Side-chain replacements in a minibinder against an Acinetobacter DUF3168 protein

The starting design was a helical minibinder of 63 residues, modeled against a DUF3168 domain-containing protein from Acinetobacter.

Target sequence: MLNDYFALEDEIKKRIETEVPDIGEVLTPFFVESLFSMSPQNTAVAIIYVGDRVGESAANGRGTTVHQQWLVVLMIYDPTAQSGQTTNIRKLADPHIRNILKAMQGFRPNLVGVTPFVRVSAGVNFAGKAGRVYFPFLFESSFKT

Starting binder: MPEIKELLKEIEKLAKEKFPPGSPEADFIAIYLAYIKKMNIEVWDNNPILKEQLRKLIKALKQ

A model of the two together, with the target as the first chain:
């Protein structure tokens, strides 16, 4: 059982920082200083708690499985993007997307009693502006409370 | 109006005052708000953990 309901945040942050090369900054927006200290970057990843869903209860009714959901958002900035040039953005994003998915799918956090992360449908679209494009990915890990 | 909708509107307002339009900070907050707005508001309004995190974000944006 986790001692900190948000312990997965730091595990995700460390995983992205160690396994995904060439990310300018990894942000945890519920830590205010992360937002206020953000420097200009061509790439960034935000790690965002977006809630949970309650699953099955233990047989004796004392514990409930929680499926905790985390949004991982990749930002790619191409200052040379003009006139609907999407090919360069795709080239810039492709290795980061593949590396994020490789790092996160099946990742077992270094915490007792949590399941490996699985990718689930994000259901959110966001169109960037001025050469910025955002790629949201939603991951889920489960544990008993 | 559910409390969570009021919290989301306040965050949107404060973020626009704090960060330049089109900045990545503003965009990350907008993506987060868009995700929450797409979910069932009644379910989220009954989630005290999420509401507490939104209140903390509001406090930080007001600094």
């Amino acid at each position: 059982m986790l001692n900190d309901y948000f312990a997965l945040e730091d595990e995700i942050k460390k995983r992205i920082e160690t396994e995904v090369p060439d990310i300018g900054e990894v942000l945890t927006p519920f830590f205010v200083e992360s937002l206020f200290s953000m420097s200009p970057q061509n790439t960034a990843v935000a790690i965002i708690y977006v809630g949970d869903r309650v699953g099955e209860s233990a047989a004796n009714g004392r514990g409930t499985t929680v499926h905790q959901q985390w949004l991982v958002v990749l930002m790619i900035y191409d200052p040379t993007a003009q006139s609907g040039q999407t090919t360069n953005i795709r080239k810039l994003a492709d290795p980061h997307i593949r590396n994020i998915l490789k790092a996160m799918q099946g990742f077992r956090p270094n915490l007792v009693g949590v399941t490996p992360f699985v990718r689930v449908s994000a259901g959110v679209n966001f169109a960037g502006k001025a050469g910025r494009v955002y790629f949201p990915f939603l991951f889920e890990s489960s544990f008993k409370t | 109006m559910p409390e969570i909708k009021e919290l989301l509107k306040e965050i949107e307002k404060l973020a626009k005052e704090k960060f330049p339009p089109g900045s990545p900070e503003a965009d990350f907050i907008a993506i987060y708000l868009a995700y929450i707005k797409k979910m069932n508001i009644e379910v989220w309004d009954n989630n005290p953990i999420l509401k507490e995190q939104l209140r903390k974000l509001i406090k930080a944006l007001k600094q």

The binder's second helix lay across the target's β-strands, with F28, I31, Y32 and Y35 facing a largely hydrophobic surface that included target I48, V50, V73 and Y134. Binder K18, F19 and E25 met the target's short helix at L35 and F36, while the binder's third helix reached target Y5, F6 and V32.

Every structure and change in binding described here came from computation, not from measurement. Each design was made from, and compared with, the best one so far, called the parent.

1. With M39R and N47S in place, predicted binding rose. In the binder loop after helix 2, M39 had made no lasting contact, whereas arginine, a long hydrogen-bond donor, reached target Q69 and the backbone of target D52. Binder residue 47 gave up only a faint touch on target Y49 and D52. The arginine was the likelier cause, although it was not tested alone. This design became the parent.

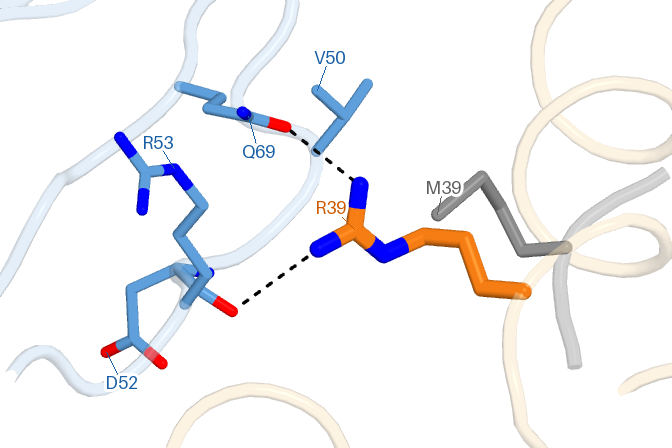
M39R near target V50, D52, R53 and Q69, with the old side chain in gray, the new one in orange and target residues in blue. Throughout, dashed lines are the polar contacts of just the one model drawn; the discussion ignores those that don't recur across predictions.

2. The modeled complex suggested that P24I and V43D left binding about the same as in the parent. At the start of binder helix 2, isoleucine rested on target M38 and R132 just as proline had. Binder loop residue 43 had no regular partner as valine or as aspartate. Neither replacement was kept.

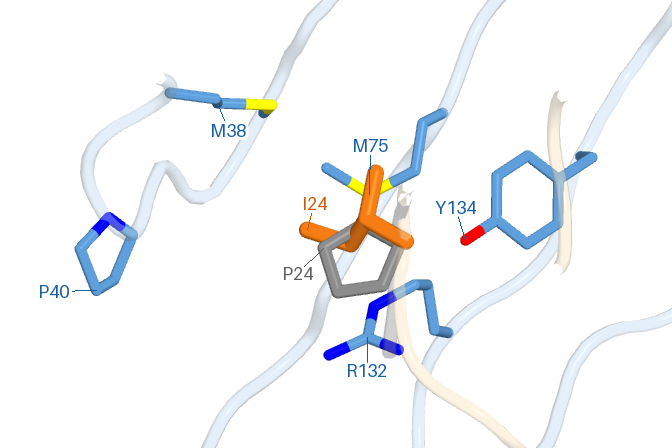
P24I near target M38, R132 and Y134.

3. Within the binder, Y32V and R39G decreased predicted affinity for the target. Binder Y32 had spanned target F30, I48 and V50, but valine reached only I48. Glycine at binder position 39 gave up the arginine's hydrogen bonds to target D52 and Q69. Either loss could have been responsible, and the parent was retained.

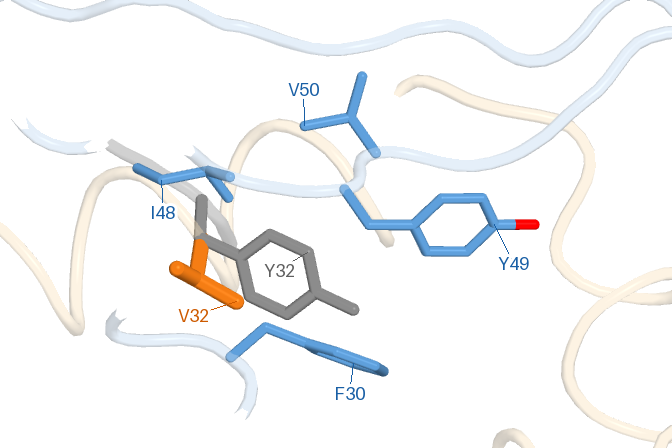
Y32V near target F30, I48, Y49 and V50.

4. On prediction, S23P made binding weaker. Binder S23, in the loop leading into helix 2, had only grazed target Y134, and proline found no stable contact. So small a difference did not explain the result, though proline may have constrained the loop unfavorably. The replacement was dropped.

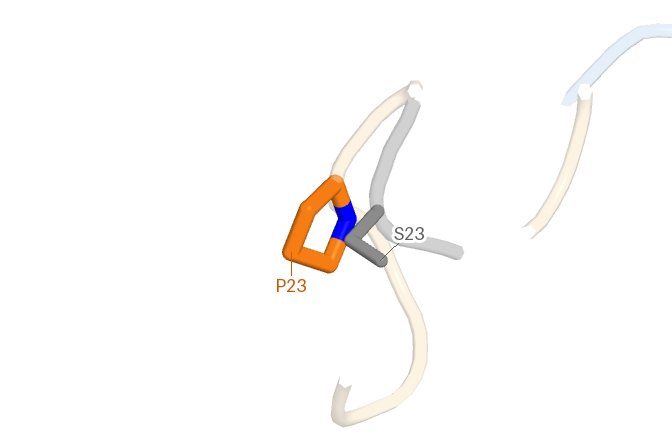
S23P, with no target residue close enough to be drawn.

5. With D27Y and W44Q in place, predicted binding fell sharply. The binder could no longer be placed reliably on the target. In the parent, D27 of helix 2 had packed against and hydrogen-bonded to target Y134, while loop residue W44 had no persistent target contact. A bulky ring may have crowded the first site, or the tryptophan may have supported the binder's own fold. Both replacements were discarded.

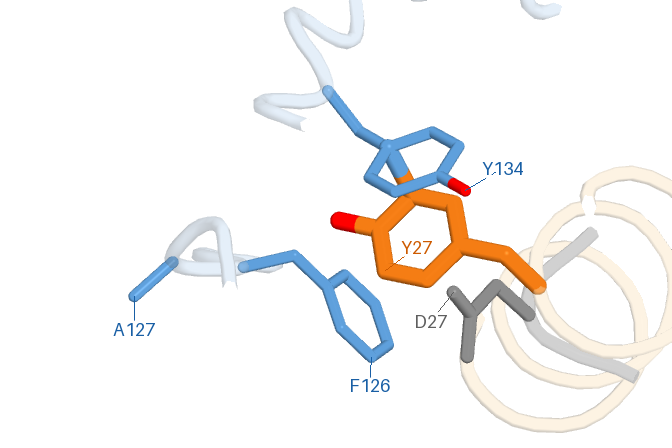
D27Y near target F126, A127 and Y134.

6. The model suggested that Y35V tightened binding relative to the parent. Tyrosine, in binder helix 2, had lain against target V50, V124 and L138 and hydrogen-bonded to Q69. Valine kept target V50 and V124 and added L71, while binder helix 3 gained contacts with target Y49 and F36. A compact nonpolar side chain apparently let the binder seat better, despite the loss of hydrogen bonds here and at binder K38. This design became the parent.

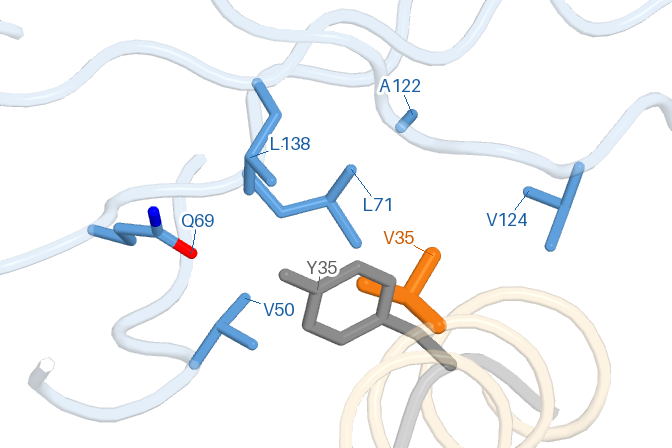
Y35V near target V50, Q69, L71, V124 and L138.

7. Together, I29Y and I31T greatly decreased the binder's computed affinity. No trustworthy arrangement of the complex emerged. In helix 2 of the parent, I29 had touched target L35, and I31 had sat against target V73, F126 and Y134. Threonine offered that hydrophobic patch a smaller, polar group, which plausibly hurt, but the added bulk at binder position 29 could also have contributed. The parent stood.

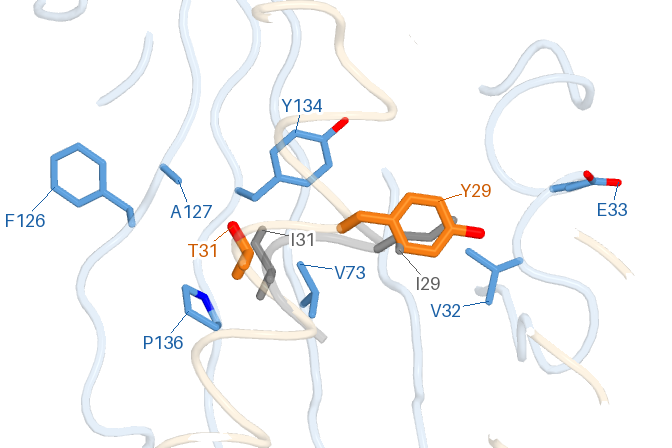
I31T and I29Y near target V32, E33, V73, F126 and Y134.

8. Y32D with V43E was predicted to make binding far weaker. The binder's position on the target became uncertain. Its Y32 had covered target F30, I48 and V50 and hydrogen-bonded to the backbone of Y49, whereas its V43 merely brushed target D52. Because design 2 had tolerated an acid at position 43, the likelier problem was burying aspartate against nonpolar side chains. Neither replacement was kept.

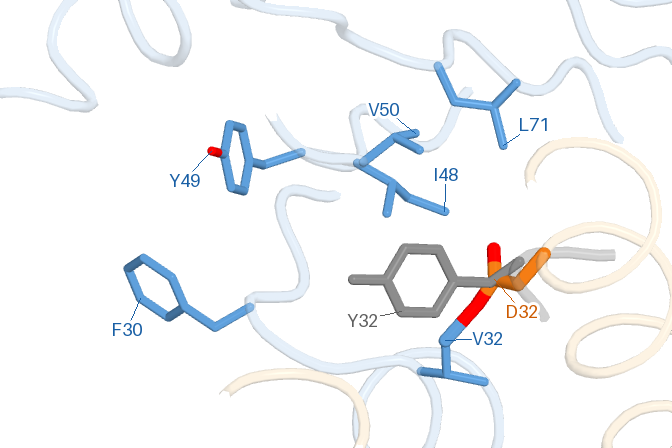
Y32D near target F30, I48, Y49 and V50.

9. With Q53I and L57E in binder helix 3, modeled binding fell. Q53 had packed against target F30 and Y49 and hydrogen-bonded to the Y49 backbone; isoleucine touched F6 and Y49 but could not form that bond. Glutamate traded the leucine's contact with target F30 for one with F31 and a hydrogen bond to the V32 backbone. Binder A60 and L61 also left target F36, suggesting that the helix had shifted. The pair was set aside.

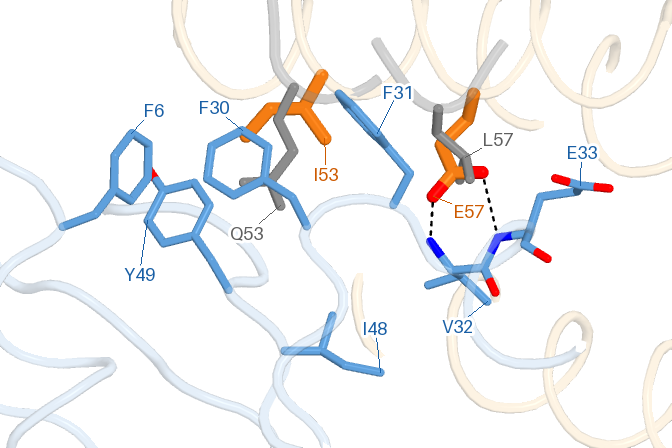
Q53I and L57E near target F6, F30, F31, V32 and Y49.

10. The predicted complex indicated that R39L and Q53L loosened binding compared with the parent. Leucine at binder position 39 touched target V50 but lost the hydrogen bond to Q69. At binder position 53, leucine behaved like isoleucine, exchanging target F30 and the backbone bond for F6. New nonpolar contacts seemingly did not repay what was lost, though the blame could not be divided. The parent was unchanged.

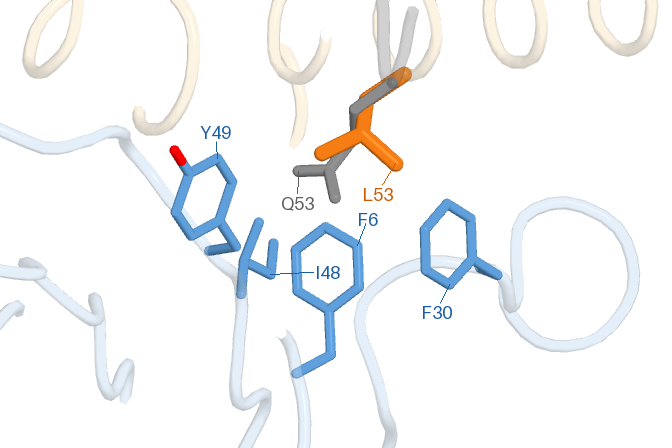
Q53L near target F6, F30, I48 and Y49.

11. In the binder, Y32K and L61Y lowered predicted affinity by a large margin. The calculation gave no dependable bound structure. Lysine replaced the ring that had covered target F30, I48 and V50, and tyrosine replaced a helix 3 leucine that had touched target F36. Taken with design 8, this suggested that charge of either sign suited binder position 32 poorly, although each had come with a second replacement. The design was abandoned.

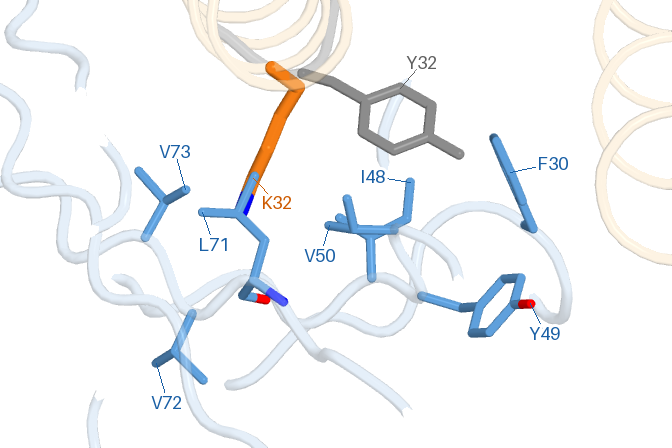
Y32K, laid onto the parent's pose, near target F30, I48, V50 and L71.

12. According to the prediction, L50Y and L57P made binding weaker. Tyrosine extended binder residue 50 from target Y49 to V50 and G51, and hydrogen-bonded to the V50 backbone. Proline still touched target F30, as leucine had, but it lacks the amide hydrogen that a helix uses. Distortion of binder helix 3 would fit the loss of Q53's hydrogen bond and of L61's contact with target F36. Neither replacement went forward.

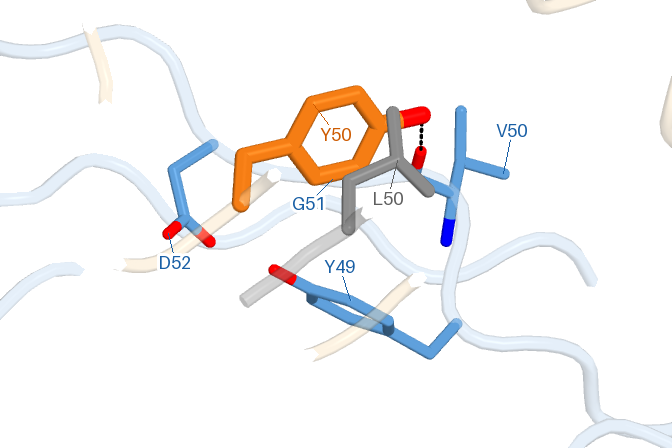
L50Y near target Y49, V50, G51 and D52.

13. With E25R in place, predicted binding stayed about level. Arginine, early in binder helix 2, preserved the glutamate's packing on target L35 and M38 and added hydrogen bonds to the backbone of target L35, F36 and M38. Such bonds may have gained little over those the same groups could make with water. The parent kept its glutamate.

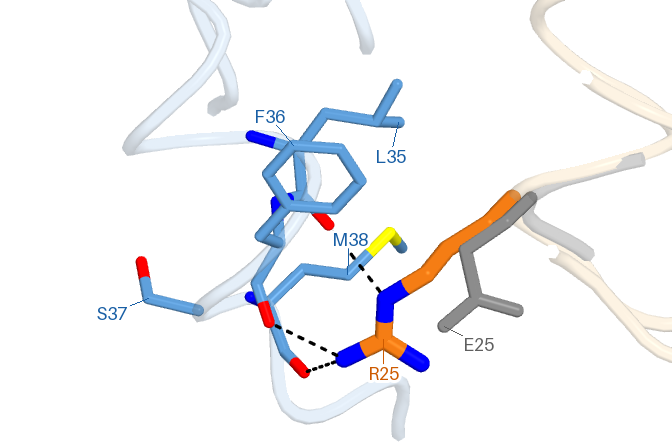
E25R near target L35, F36, S37 and M38.

14. Modeling suggested that V35F and V43K loosened the binder's hold relative to the parent. Phenylalanine kept target L71 and V124 and reached A122, P136 and L138, but lost V50. Lysine at binder position 43 had no consistent partner, where valine had skimmed target D52. The result agreed with design 6 in suggesting that a ring at binder position 35 fitted less well than valine, even though it touched more of the target. The parent was retained.

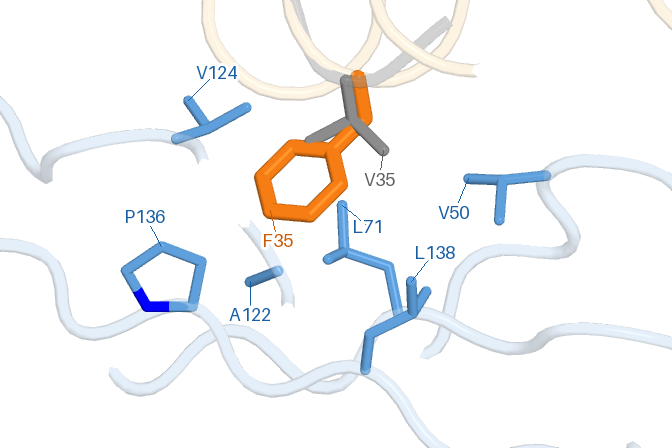
V35F near target V50, L71, V124, P136 and L138.

15. Replacements I36P and Q53D severely decreased the binder's predicted affinity. No convincing binding mode remained. Binder I36 had only just reached target V50, so proline more probably did harm by disturbing helix 2 than by removing a contact. Aspartate at binder position 53 was shorter than glutamine, and its side chain could not donate a hydrogen bond to the target Y49 backbone. The two effects could not be separated, and both replacements were dropped.

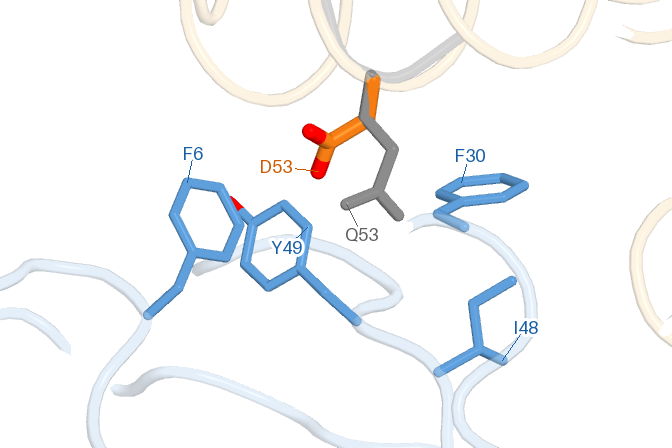
Q53D, laid onto the parent's pose, near target F6, F30, I48 and Y49.

16. On prediction, D27S made binding little different. Serine in binder helix 2 still lay against target F126 and Y134 but lost the aspartate's hydrogen bond to Y134. That bond therefore appeared dispensable, and its loss alone was unlikely to explain design 5. Aspartate stayed in the parent.

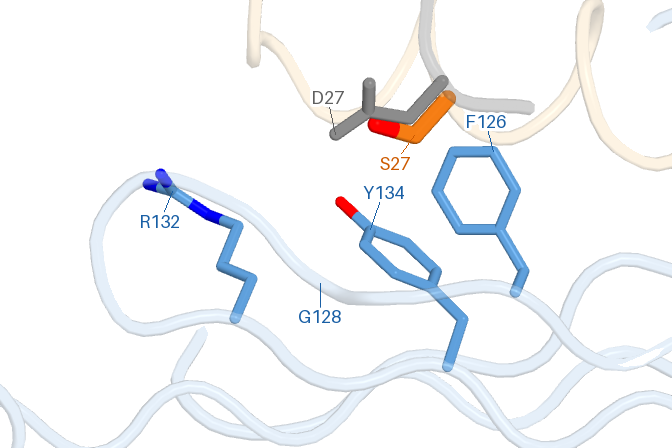
D27S near target F126, R132 and Y134.

17. With V43A in place, computed binding held roughly steady. The binder loop lost only a glancing contact with target D52, consistent with a position that contributed little to the interface. The replacement was not adopted.

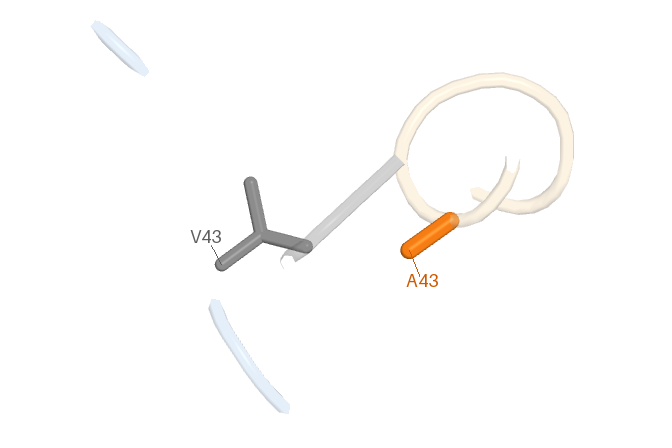
V43A, with the old binder laid onto the new pose and no target residue close enough to be drawn.

18. The modeled complex suggested that I31F loosened binding greatly compared with the parent. Isoleucine had fitted against target V73, F126 and Y134. Phenylalanine kept V73 but left both aromatic residues for target L71, A127 and P136. Binder P24, E25 and D27 also lost contacts, as though the larger ring had levered the start of helix 2 away. Isoleucine was retained.

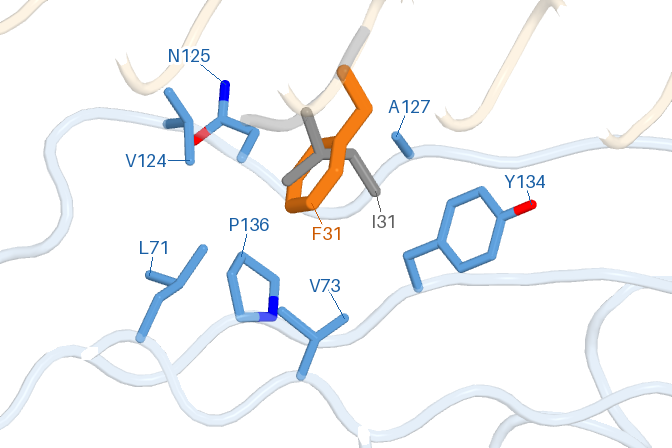
I31F near target L71, V73, A127, Y134 and P136.

19. Within the binder, F28L and Y32I increased predicted affinity for the target. Leucine kept the phenylalanine's contacts with target P29, A46 and V73, gave up L35 and I48, and gained M75. Isoleucine touched only target I48, losing the tyrosine's other packing and its backbone hydrogen bond. Binder Q53 also lost its hydrogen bond, but binder I36 gained target V50, and binder L50 gained target V50 and G51. Smaller side chains may have let the helices settle against the strands, although neither replacement could be credited alone. Both were kept.

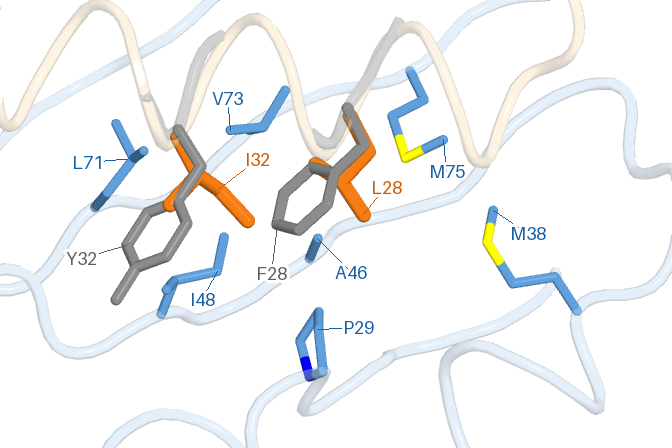
F28L and Y32I near target P29, A46, I48, V73 and M75.

Design 19 was the best overall, with a confidently modeled interface and predicted binding far stronger than at the start. It carried F28L, Y32I, Y35V, M39R and N47S.

Final binder: MPEIKELLKEIEKLAKEKFPPGSPEADLIAIILAVIKKRNIEVWDNSPILKEQLRKLIKALKQ

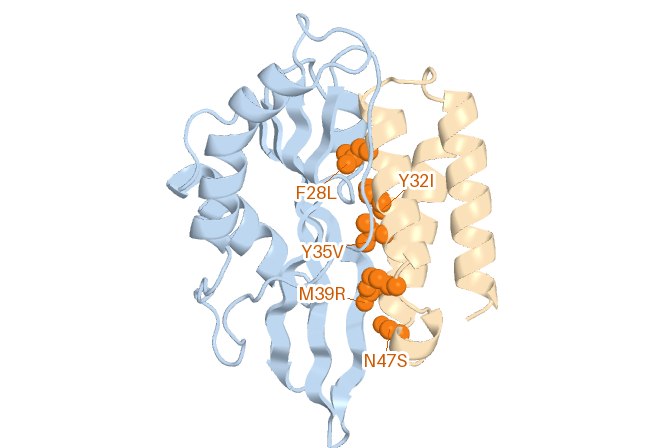
The final complex, with the target in pale blue, the binder in pale orange and the side chains that differ from the start as orange spheres.

For this target, the predictions favored a row of aliphatic side chains on binder helix 2: L28 against target P29, A46, V73 and M75; I31 against target V73, F126 and Y134; I32 against target I48; and V35 against target V50, L71 and V124. Fit seemed to matter more than size. Beside this core, the favored designs had arginine at binder position 39, hydrogen-bonding to target Q69 and the nearby backbone. On binder helix 3, they kept leucines at 50 and 57 and glutamine at 53, facing target Y49 and F30. Binder positions 24, 25, 27 and 43 accepted some variation without predicted gain.

The predictions argued most directly against aromatic rings at binder positions 31 and 35 and proline at 23. Less certainly, because these replacements came in pairs, they also disfavored threonine at 31, charge at 32, tyrosine at 27, loss of R39 or Q53, and proline at 36 or 57 within the binder's helices.